# Designing a minibinder against a bacterial glutathione peroxidase

The binder covers a surface of bacterial glutathione peroxidase built mostly from strands and loops. It includes a hydrophobic patch, exposed backbone and an arginine-rich loop. The binder has 82 residues and meets this surface with two helices and its C-terminal tail.

Target sequence: MTDVLPDRLCVDPDSPFHDADVLAKGIGVRFKGEEKTNVEEYCVSEGWVRLAVGNRVDRRGKALTVKLQGPVEPYVKGE

Starting binder: SKKNKTGLTADELEELIIELKDIYEDLEDALKAAEASGASGAIIAILRAILNAIQEILENLVNQYLEVLEENEGEKGKKKYF

This is the structural model for those sequences.
């Protein structure tokens, strides 16, 4: 009975999907079969990743991100 | 700074992404207003098609941006993502 990665995970501590214990394991994300960087949040069941773009903020003062639709596979790095 | 296949730097790609996302959000607001006011199905379909086209452009720009970042990887900065 090993680690089961959450369906949805976010690095923003203000998110209800933030999980510091899971994030501390070192999580990577494959999107459409390719390793993706800059991932702020993913959701496997809904099939998207949200990618951070620079250190910019959007017009609401939140981190500038872009959401991409497609198959998502999270994994633990370095095992 | 390094450029991708289209001759754009990371900073230029960030600026394009910001501008297109702002346009996308303005069109989303227009779509919501059109739906609330009972606009025709044809108008709604046109707005959705434009939003879909912008989303495809954004995905392409983000992919280009990430390629440029990988080529520029030499210093580690603060990470706000995993």
């Amino acid at each position: 009975m090993t680690d089961v990665l959450p369906d949805r995970l976010c690095v923003d501590p203000d998110s209800p999907f933030h999980d510091a214990d899971v994030l501390a394991k070192g999580i990577g994300v494959r999107f459409k079969g390719e390793e993706k960087t800059n991932v702020e949040e993913y959701c496997v069941s809904e099939g998207w990743v949200r990618l951070a773009v620079g250190n910019r903020v959007d017009r609401r003062g939140k981190a500038l991100t872009v959401k991409l639709q497609g198959p998502v596979e999270p994994y633990v790095k370095g095992e | 700074s390094k450029k991708n296949k289209t001759g754009l730097t990371a900073d230029e790609l960030e600026e394009l992404i910001i501008e297109l996302k702002d346009i996308y959000e303005d069109l989303e607001d227009a779509l919501k207003a059109a739906e609330a006011s009972g606009a025709s199905g044809a108008i709604i379909a046109i707005l959705r098609a434009i939003l879909n086209a912008i989303q495809e452009i954004l995905e392409n720009l983000v992919n280009q941006y990430l390629e440029v970042l990988e080529e520029n990887e030499g210093e580690k900065g603060k990470k706000k993502y995993f």

All structures and binding effects here are computed estimates that experiments would have to confirm. Every substitution is in the binder, and each mutant is built from and compared with the current lead, the best design so far.

## Asp11→Pro, Glu14→Asp and Tyr81→Trp

Predicted affinity drops after Asp11→Pro, Glu14→Asp and Tyr81→Trp. In the first helix, the shorter Asp14 loses the salt bridge to target Arg56, and Pro11 makes no lasting contact. In the tail, Trp81 trades a hydrogen bond to target Asn38 and contact with Val39 for contact with Thr37. Any of these could be responsible, and the starting design remains the lead.

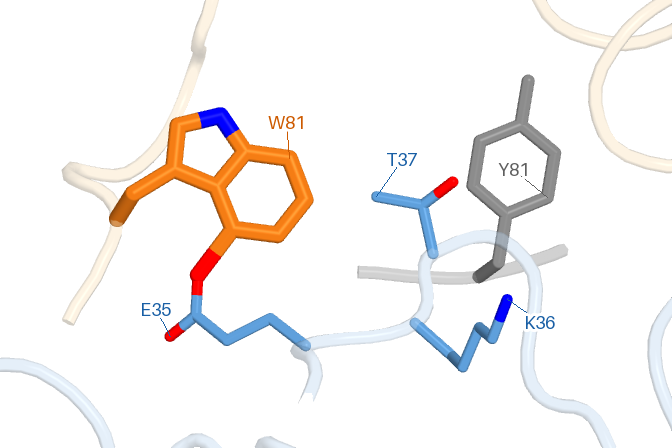
Tyr81→Trp near target Glu35, Lys36 and Thr37, with the old binder overlaid on the new pose (old side chain gray, new orange, target blue). Throughout, dashed lines are the polar contacts of just the one model drawn; only those that persist from model to model count as bonds in the text.

## Ile18→Gln

With Ile18→Gln, the binder is predicted to bind more tightly. Isoleucine, in the first helix, simply rests against target Arg56 and Leu64. Glutamine keeps the Leu64 contact while hydrogen bonding to Arg56 and the backbone of Val57, so an amide probably suits this polar loop better. This mutant becomes the current lead.

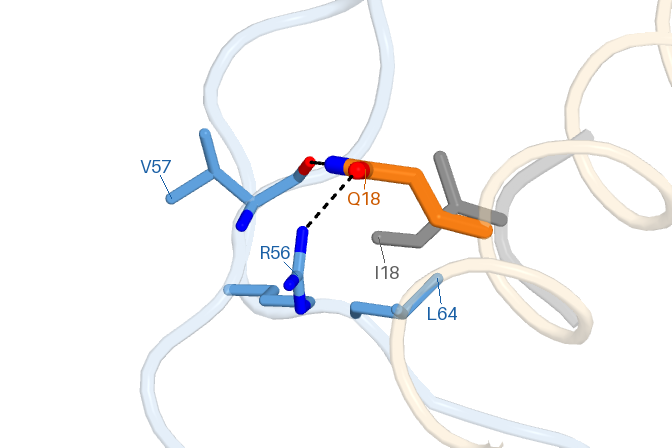
Ile18→Gln with target Arg56, Val57 and Leu64.

## Asn63→Asp, Leu66→Ile and Val68→Ala

Together, Asn63→Asp, Leu66→Ile and Val68→Ala should make the binder stick less tightly. In the second helix, Asp63 turns a hydrogen bond with target Lys36 into a salt bridge, and Ile66 reaches target Thr37 as well as Asn38. Position 68 stays off the interface. Binder Asp29 loses a salt bridge to target Arg60, but the contacts offer no clear explanation. The lead stands.

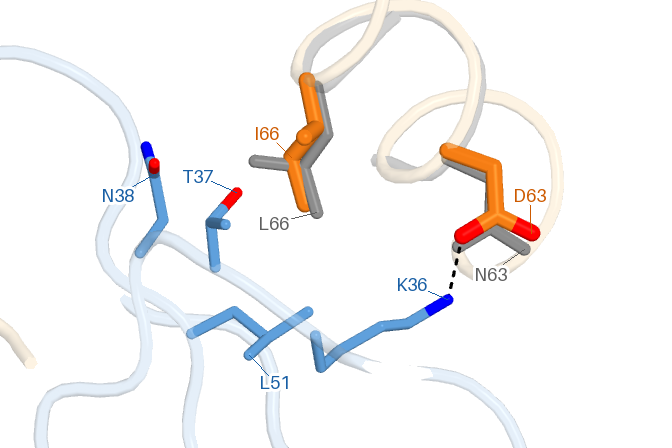
Leu66→Ile and Asn63→Asp with target Lys36, Thr37, Asn38 and Leu51.

## Asp22→Tyr and Tyr65→Trp

Predicted affinity after Asp22→Tyr and Tyr65→Trp is about the same. In the first helix, Asp22 contacts target Arg59, while Tyr22 also reaches Asp58 and hydrogen bonds to the Val57 backbone. In the second helix, Trp65 still meets target Val53 but loses tyrosine's hydrogen bond to the Gly54 backbone. Neither substitution is kept.

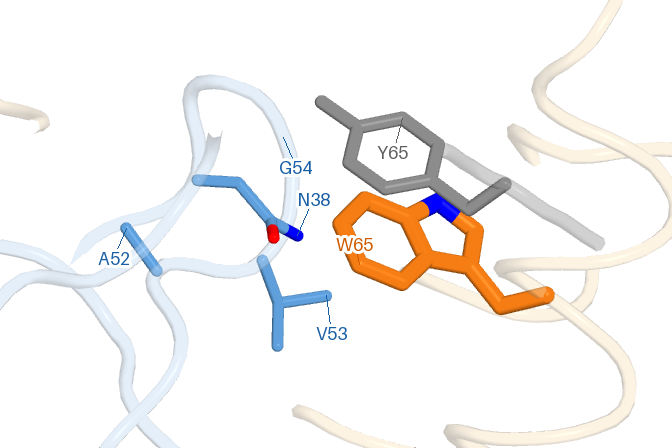
Tyr65→Trp with target Asn38, Ala52, Val53 and Gly54.

## Asp22→Tyr and Tyr81→Met

Carrying Asp22→Tyr and Tyr81→Met, the binder is expected to bind much like the current lead. Tyr22 makes the same contacts as before. Met81 gives up the hydrogen bond to target Asn38 and lies against Val11 and Val39, perhaps a fair exchange of polar for hydrophobic contact. The lead is unchanged.

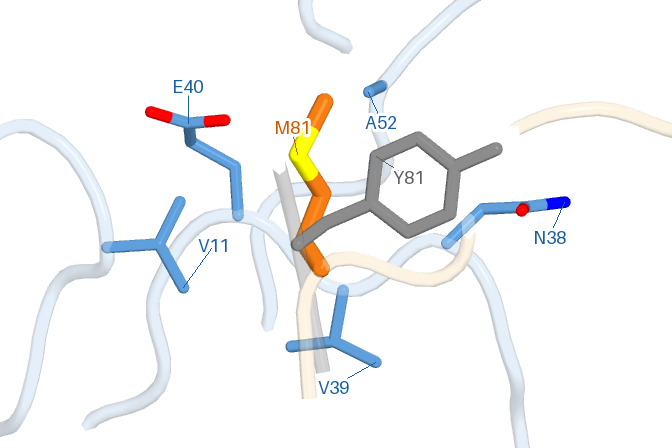
Tyr81→Met with target Val11, Asn38, Val39, Glu40 and Ala52.

## Glu15→Asp, Lys79→Tyr and Phe82→Met

Put simply, Glu15→Asp, Lys79→Tyr and Phe82→Met make the binder stick more tightly in the prediction. Glu15 only grazes target Arg56, whereas Asp15 forms a salt bridge with it. Position 79 has no stable target contact either way.

Like phenylalanine, the terminal Met82 sits among target Leu9, Val11, Leu23, Ile27, Val29, Val39 and Tyr42, with a backbone hydrogen bond to Val39. It adds contact with Glu41 and a backbone hydrogen bond to Asn38, although binder Tyr81 loses its own bond to Asn38. The salt bridge and the flexible methionine are both plausible contributors. All three substitutions enter the lead.

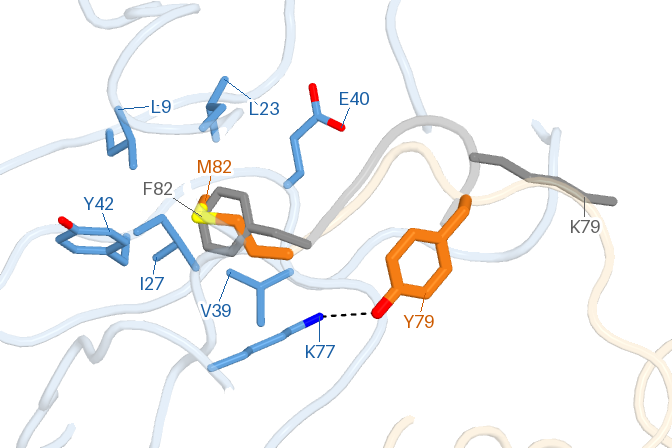
Phe82→Met and Lys79→Tyr with target Leu9, Leu23, Ile27, Val39, Glu40, Tyr42 and Lys77.

## Ile17→Val, Glu25→Asp and Asp26→Glu

Ile17→Val, Glu25→Asp and Asp26→Glu leave predicted affinity essentially unchanged. Val17 keeps contact with target Val53 and adds Leu64. Both acidic positions lose their salt bridges to target Arg59, suggesting that these pairings add little, as is common for charges exposed to water. None is carried forward.

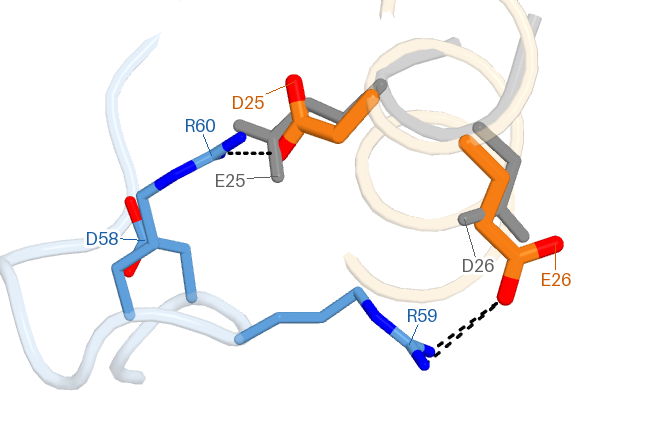
Glu25→Asp and Asp26→Glu with target Asp58, Arg59 and Arg60.

## Glu25→Lys and Gln55→Lys

With Glu25→Lys and Gln55→Lys, the binder is modelled as binding more loosely. Lys25 loses the salt bridge to target Arg59 and lies against Arg60. In the second helix, Lys55 loses glutamine's hydrogen bond to the backbone of target Lys67 and only brushes that residue and Gln69. Both put positive charge near positive target residues, a likely cost, and the lead stays.

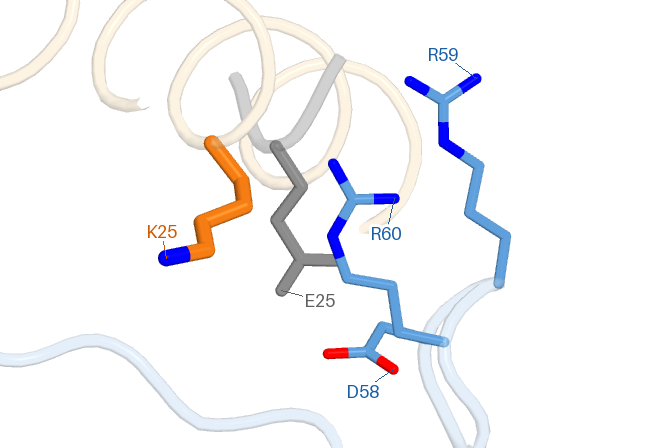
Glu25→Lys with target Asp58, Arg59 and Arg60.

## Asp22→Tyr

By itself, Asp22→Tyr should leave the binder sticking about as before. Aspartate hardly reaches target Arg59 in this lead, while tyrosine lies against Asp58 and Arg59. The extra contact brings no evident gain, and Asp22 is retained.

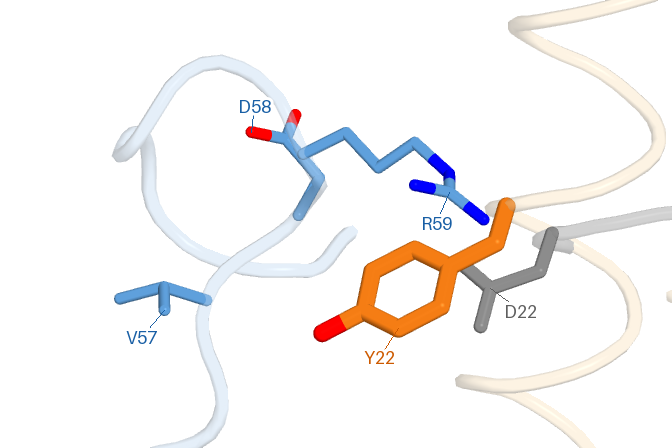
Asp22→Tyr with target Val57, Asp58 and Arg59.

## Glu14→Ala and Glu25→Gly

Predicted affinity after Glu14→Ala and Glu25→Gly is little changed. Ala14 still touches target Arg56 but loses the salt bridge and the Val53 contact, and Gly25 loses the salt bridge to target Arg59. Neither glutamate appears essential, so the earlier Lys25 mutant probably suffers from more than a missing acid. The lead holds.

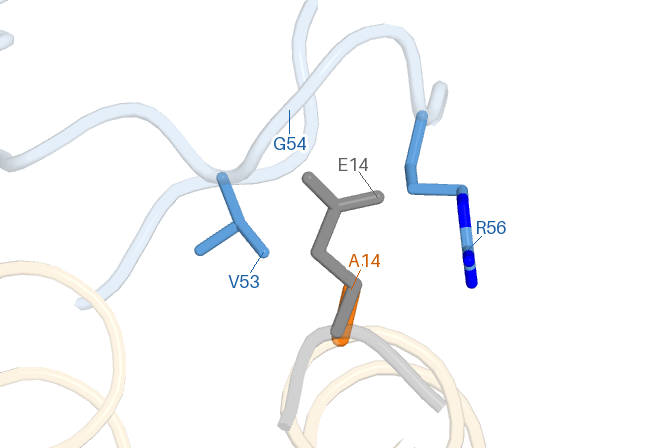
Glu14→Ala with target Val53, Gly54 and Arg56.

## Asp11→Glu and Gln55→Tyr

With Asp11→Glu and Gln55→Tyr, the binder is predicted to bind more tightly. Either acid at position 11 only skims target Arg56. Tyr55 replaces the hydrogen bond to the target's Lys67 backbone with one to the Gln69 backbone and rests against Leu68. Binder Glu59 also gains a salt bridge to target Lys32. A ring that covers leucine while offering a hydroxyl to the strand is the likelier cause, though it is not tested alone. This mutant becomes the current lead.

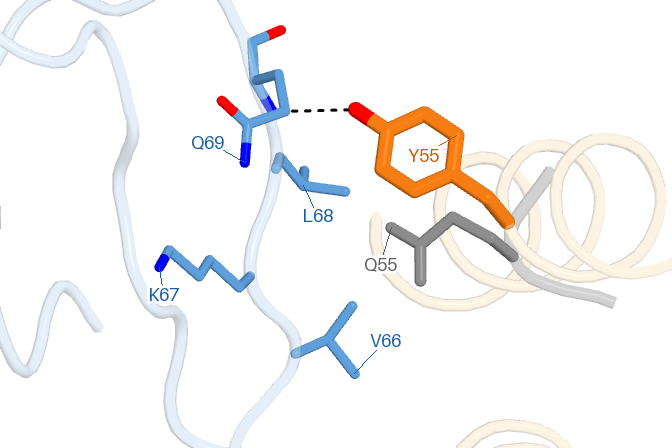
Gln55→Tyr with target Val66, Lys67, Leu68 and Gln69.

## Asp22→Tyr and Tyr81→Met

On this lead, Asp22→Tyr and Tyr81→Met should make the binder stick less tightly. Tyr22 again engages target Val57, Asp58 and Arg59. Tyr81 lies against target Asn38, Val39 and Ala52, whereas Met81 makes only glancing contacts, and binder Lys80 loses a hydrogen bond to target Asn55. The same pair was neutral earlier, so its effect seems to depend on the surrounding design. It is not kept.

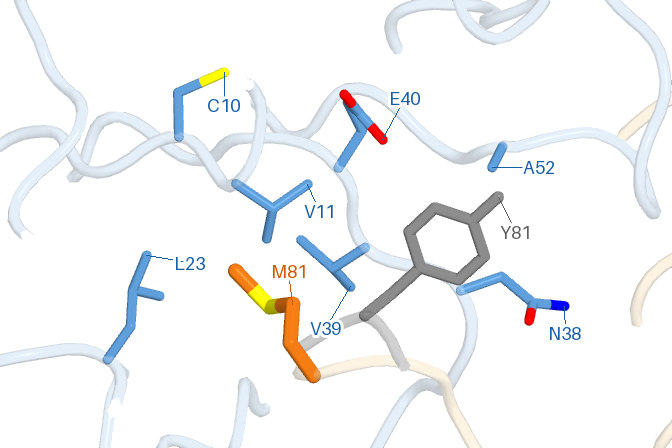
Tyr81→Met with target Val11, Leu23, Asn38, Val39, Glu40 and Ala52.

## Asp22→Tyr

Predicted affinity after Asp22→Tyr alone is again about level. The ring lies against target Asp58 and Arg59, where aspartate makes little contact. This points to Met81 as the liability in the preceding mutant. The lead remains.

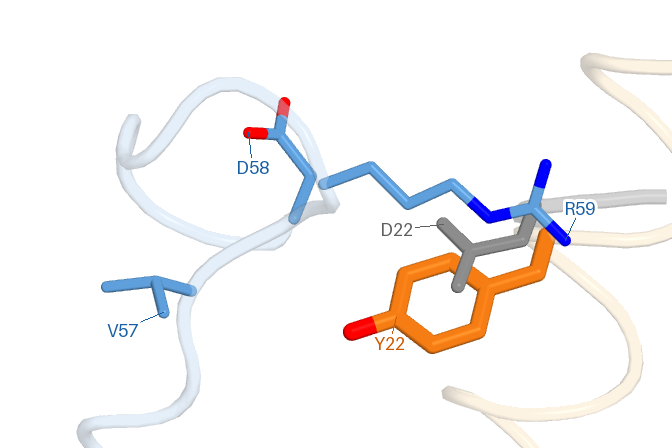
Asp22→Tyr with target Val57, Asp58 and Arg59.

## Gly77→Leu

The Gly77→Leu mutant is expected to bind much like the current lead. Neither residue at this tail position holds a target contact. Binder Tyr81 gains contact with target Val11 and Glu40, while binder Lys80 loses its bond to target Asn55. Glycine stays.

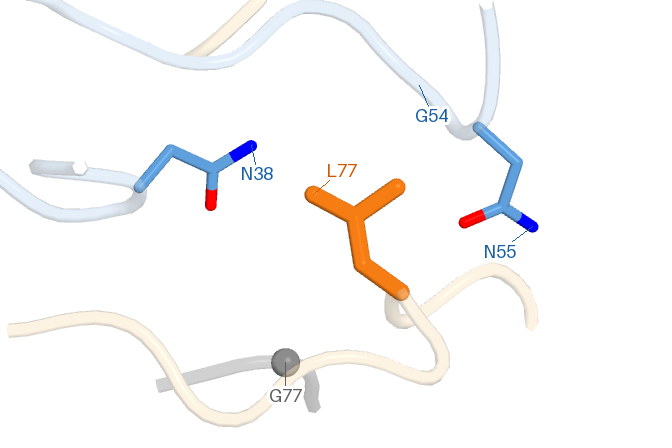
Gly77→Leu near target Asn38, Gly54 and Asn55, with the old binder overlaid on the new pose.

## Lys5→Glu, Tyr65→Trp and Tyr81→Met

Lys5→Glu, Tyr65→Trp and Tyr81→Met are predicted to loosen the binder's grip. Position 5 lies off the interface. Trp65 again forfeits the hydrogen bond to target Gly54, and Met81 keeps target Asn38 and Ala52 but loses Val39. Binder Tyr55 also slips off target Leu68. The result fits a preference for Tyr81 in this lead without isolating it, and all three are dropped.

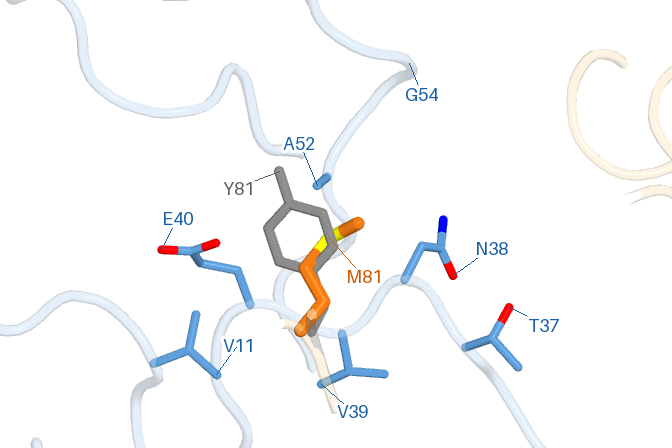
Tyr81→Met with target Val11, Thr37, Asn38, Val39, Glu40, Ala52 and Gly54.

## Ala10→Pro

Predicted affinity after Ala10→Pro is about the same. Neither residue contacts the target steadily, and the position is near the start of the first helix, where proline is often tolerated. Ala10 is retained.

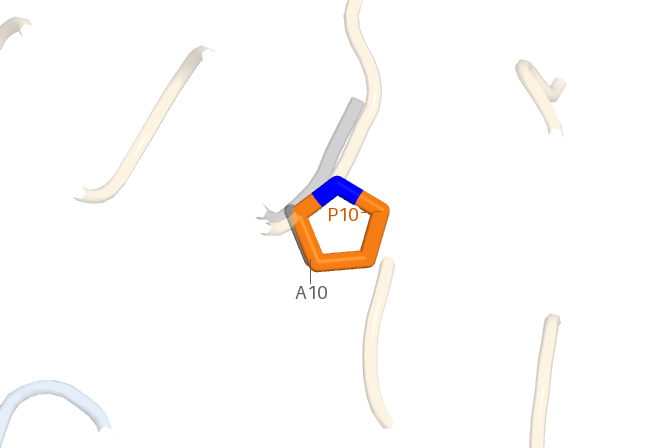
Ala10→Pro, with no target residue close enough to draw.

## Asp22→Tyr and Gly77→Leu

With Asp22→Tyr and Gly77→Leu, the binder should bind much like the current lead. Tyr22 hydrogen bonds to the target's Val57 backbone and meets Asp58 and Arg59, while Leu77 stays clear of the target. The pair is as neutral as each substitution alone, and the lead stands.

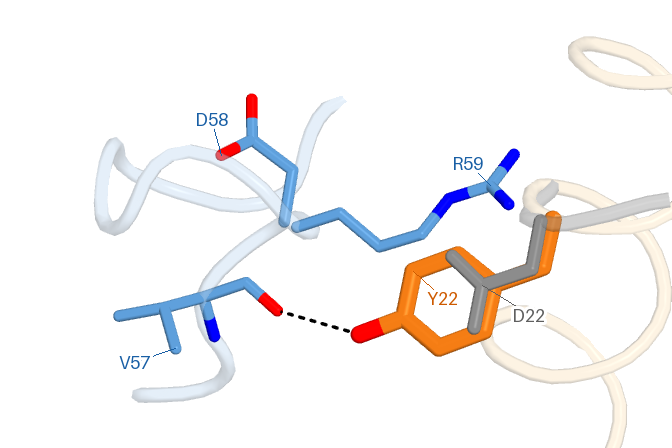
Asp22→Tyr with target Val57, Asp58 and Arg59.

## The final design

The best design carries Asp11→Glu, Glu15→Asp, Ile18→Gln, Gln55→Tyr, Lys79→Tyr and Phe82→Met. It is predicted to bind far better than the starting binder, with a confidently modelled interface.

Final binder: SKKNKTGLTAEELEDLIQELKDIYEDLEDALKAAEASGASGAIIAILRAILNAIYEILENLVNQYLEVLEENEGEKGKYKYM

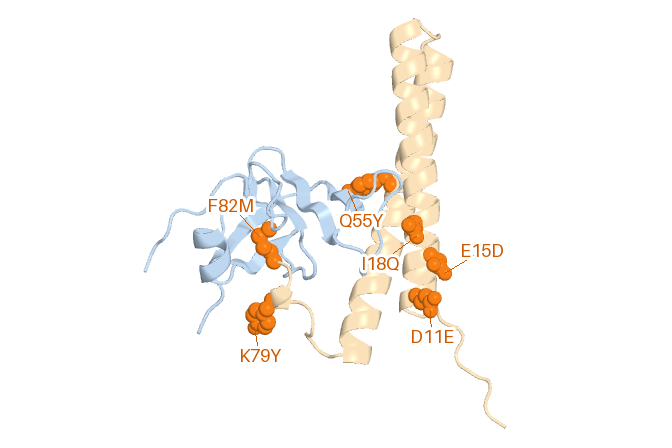
The final complex, with the target pale blue, the binder pale orange and side chains that differ from the start as orange spheres.

## What this target wants from a binder

Along the first helix, the predictions favor polar partners for the target's Arg56 loop. Gln18 is the best-supported choice because its benefit appears in isolation, and Asp15 supplies a neighboring salt bridge.

Along the second helix, they favor hydrophobic contact combined with hydrogen bonds to exposed backbone. Tyr55 does this at target Leu68 and Gln69, and Tyr65 at Val53 and Gly54. Between them, binder Leu58 and Val62 cover target Val66, while binder Glu59 and Asn63 pair with target Lys32 and Lys36.

In the tail, they favor a hydrophobic residue at position 82, methionine in the best design, that fills the patch around target Leu23, Ile27 and Val29 and pairs its backbone with Val39. Tyrosine is the safest choice at position 81.

The predictions argue against replacing Tyr81 with methionine in the final design, and against adding lysines at 25 and 55 together, near the target's positive charges. Extra contact alone is not enough: Tyr22 repeatedly touches more of the target without improving predicted affinity.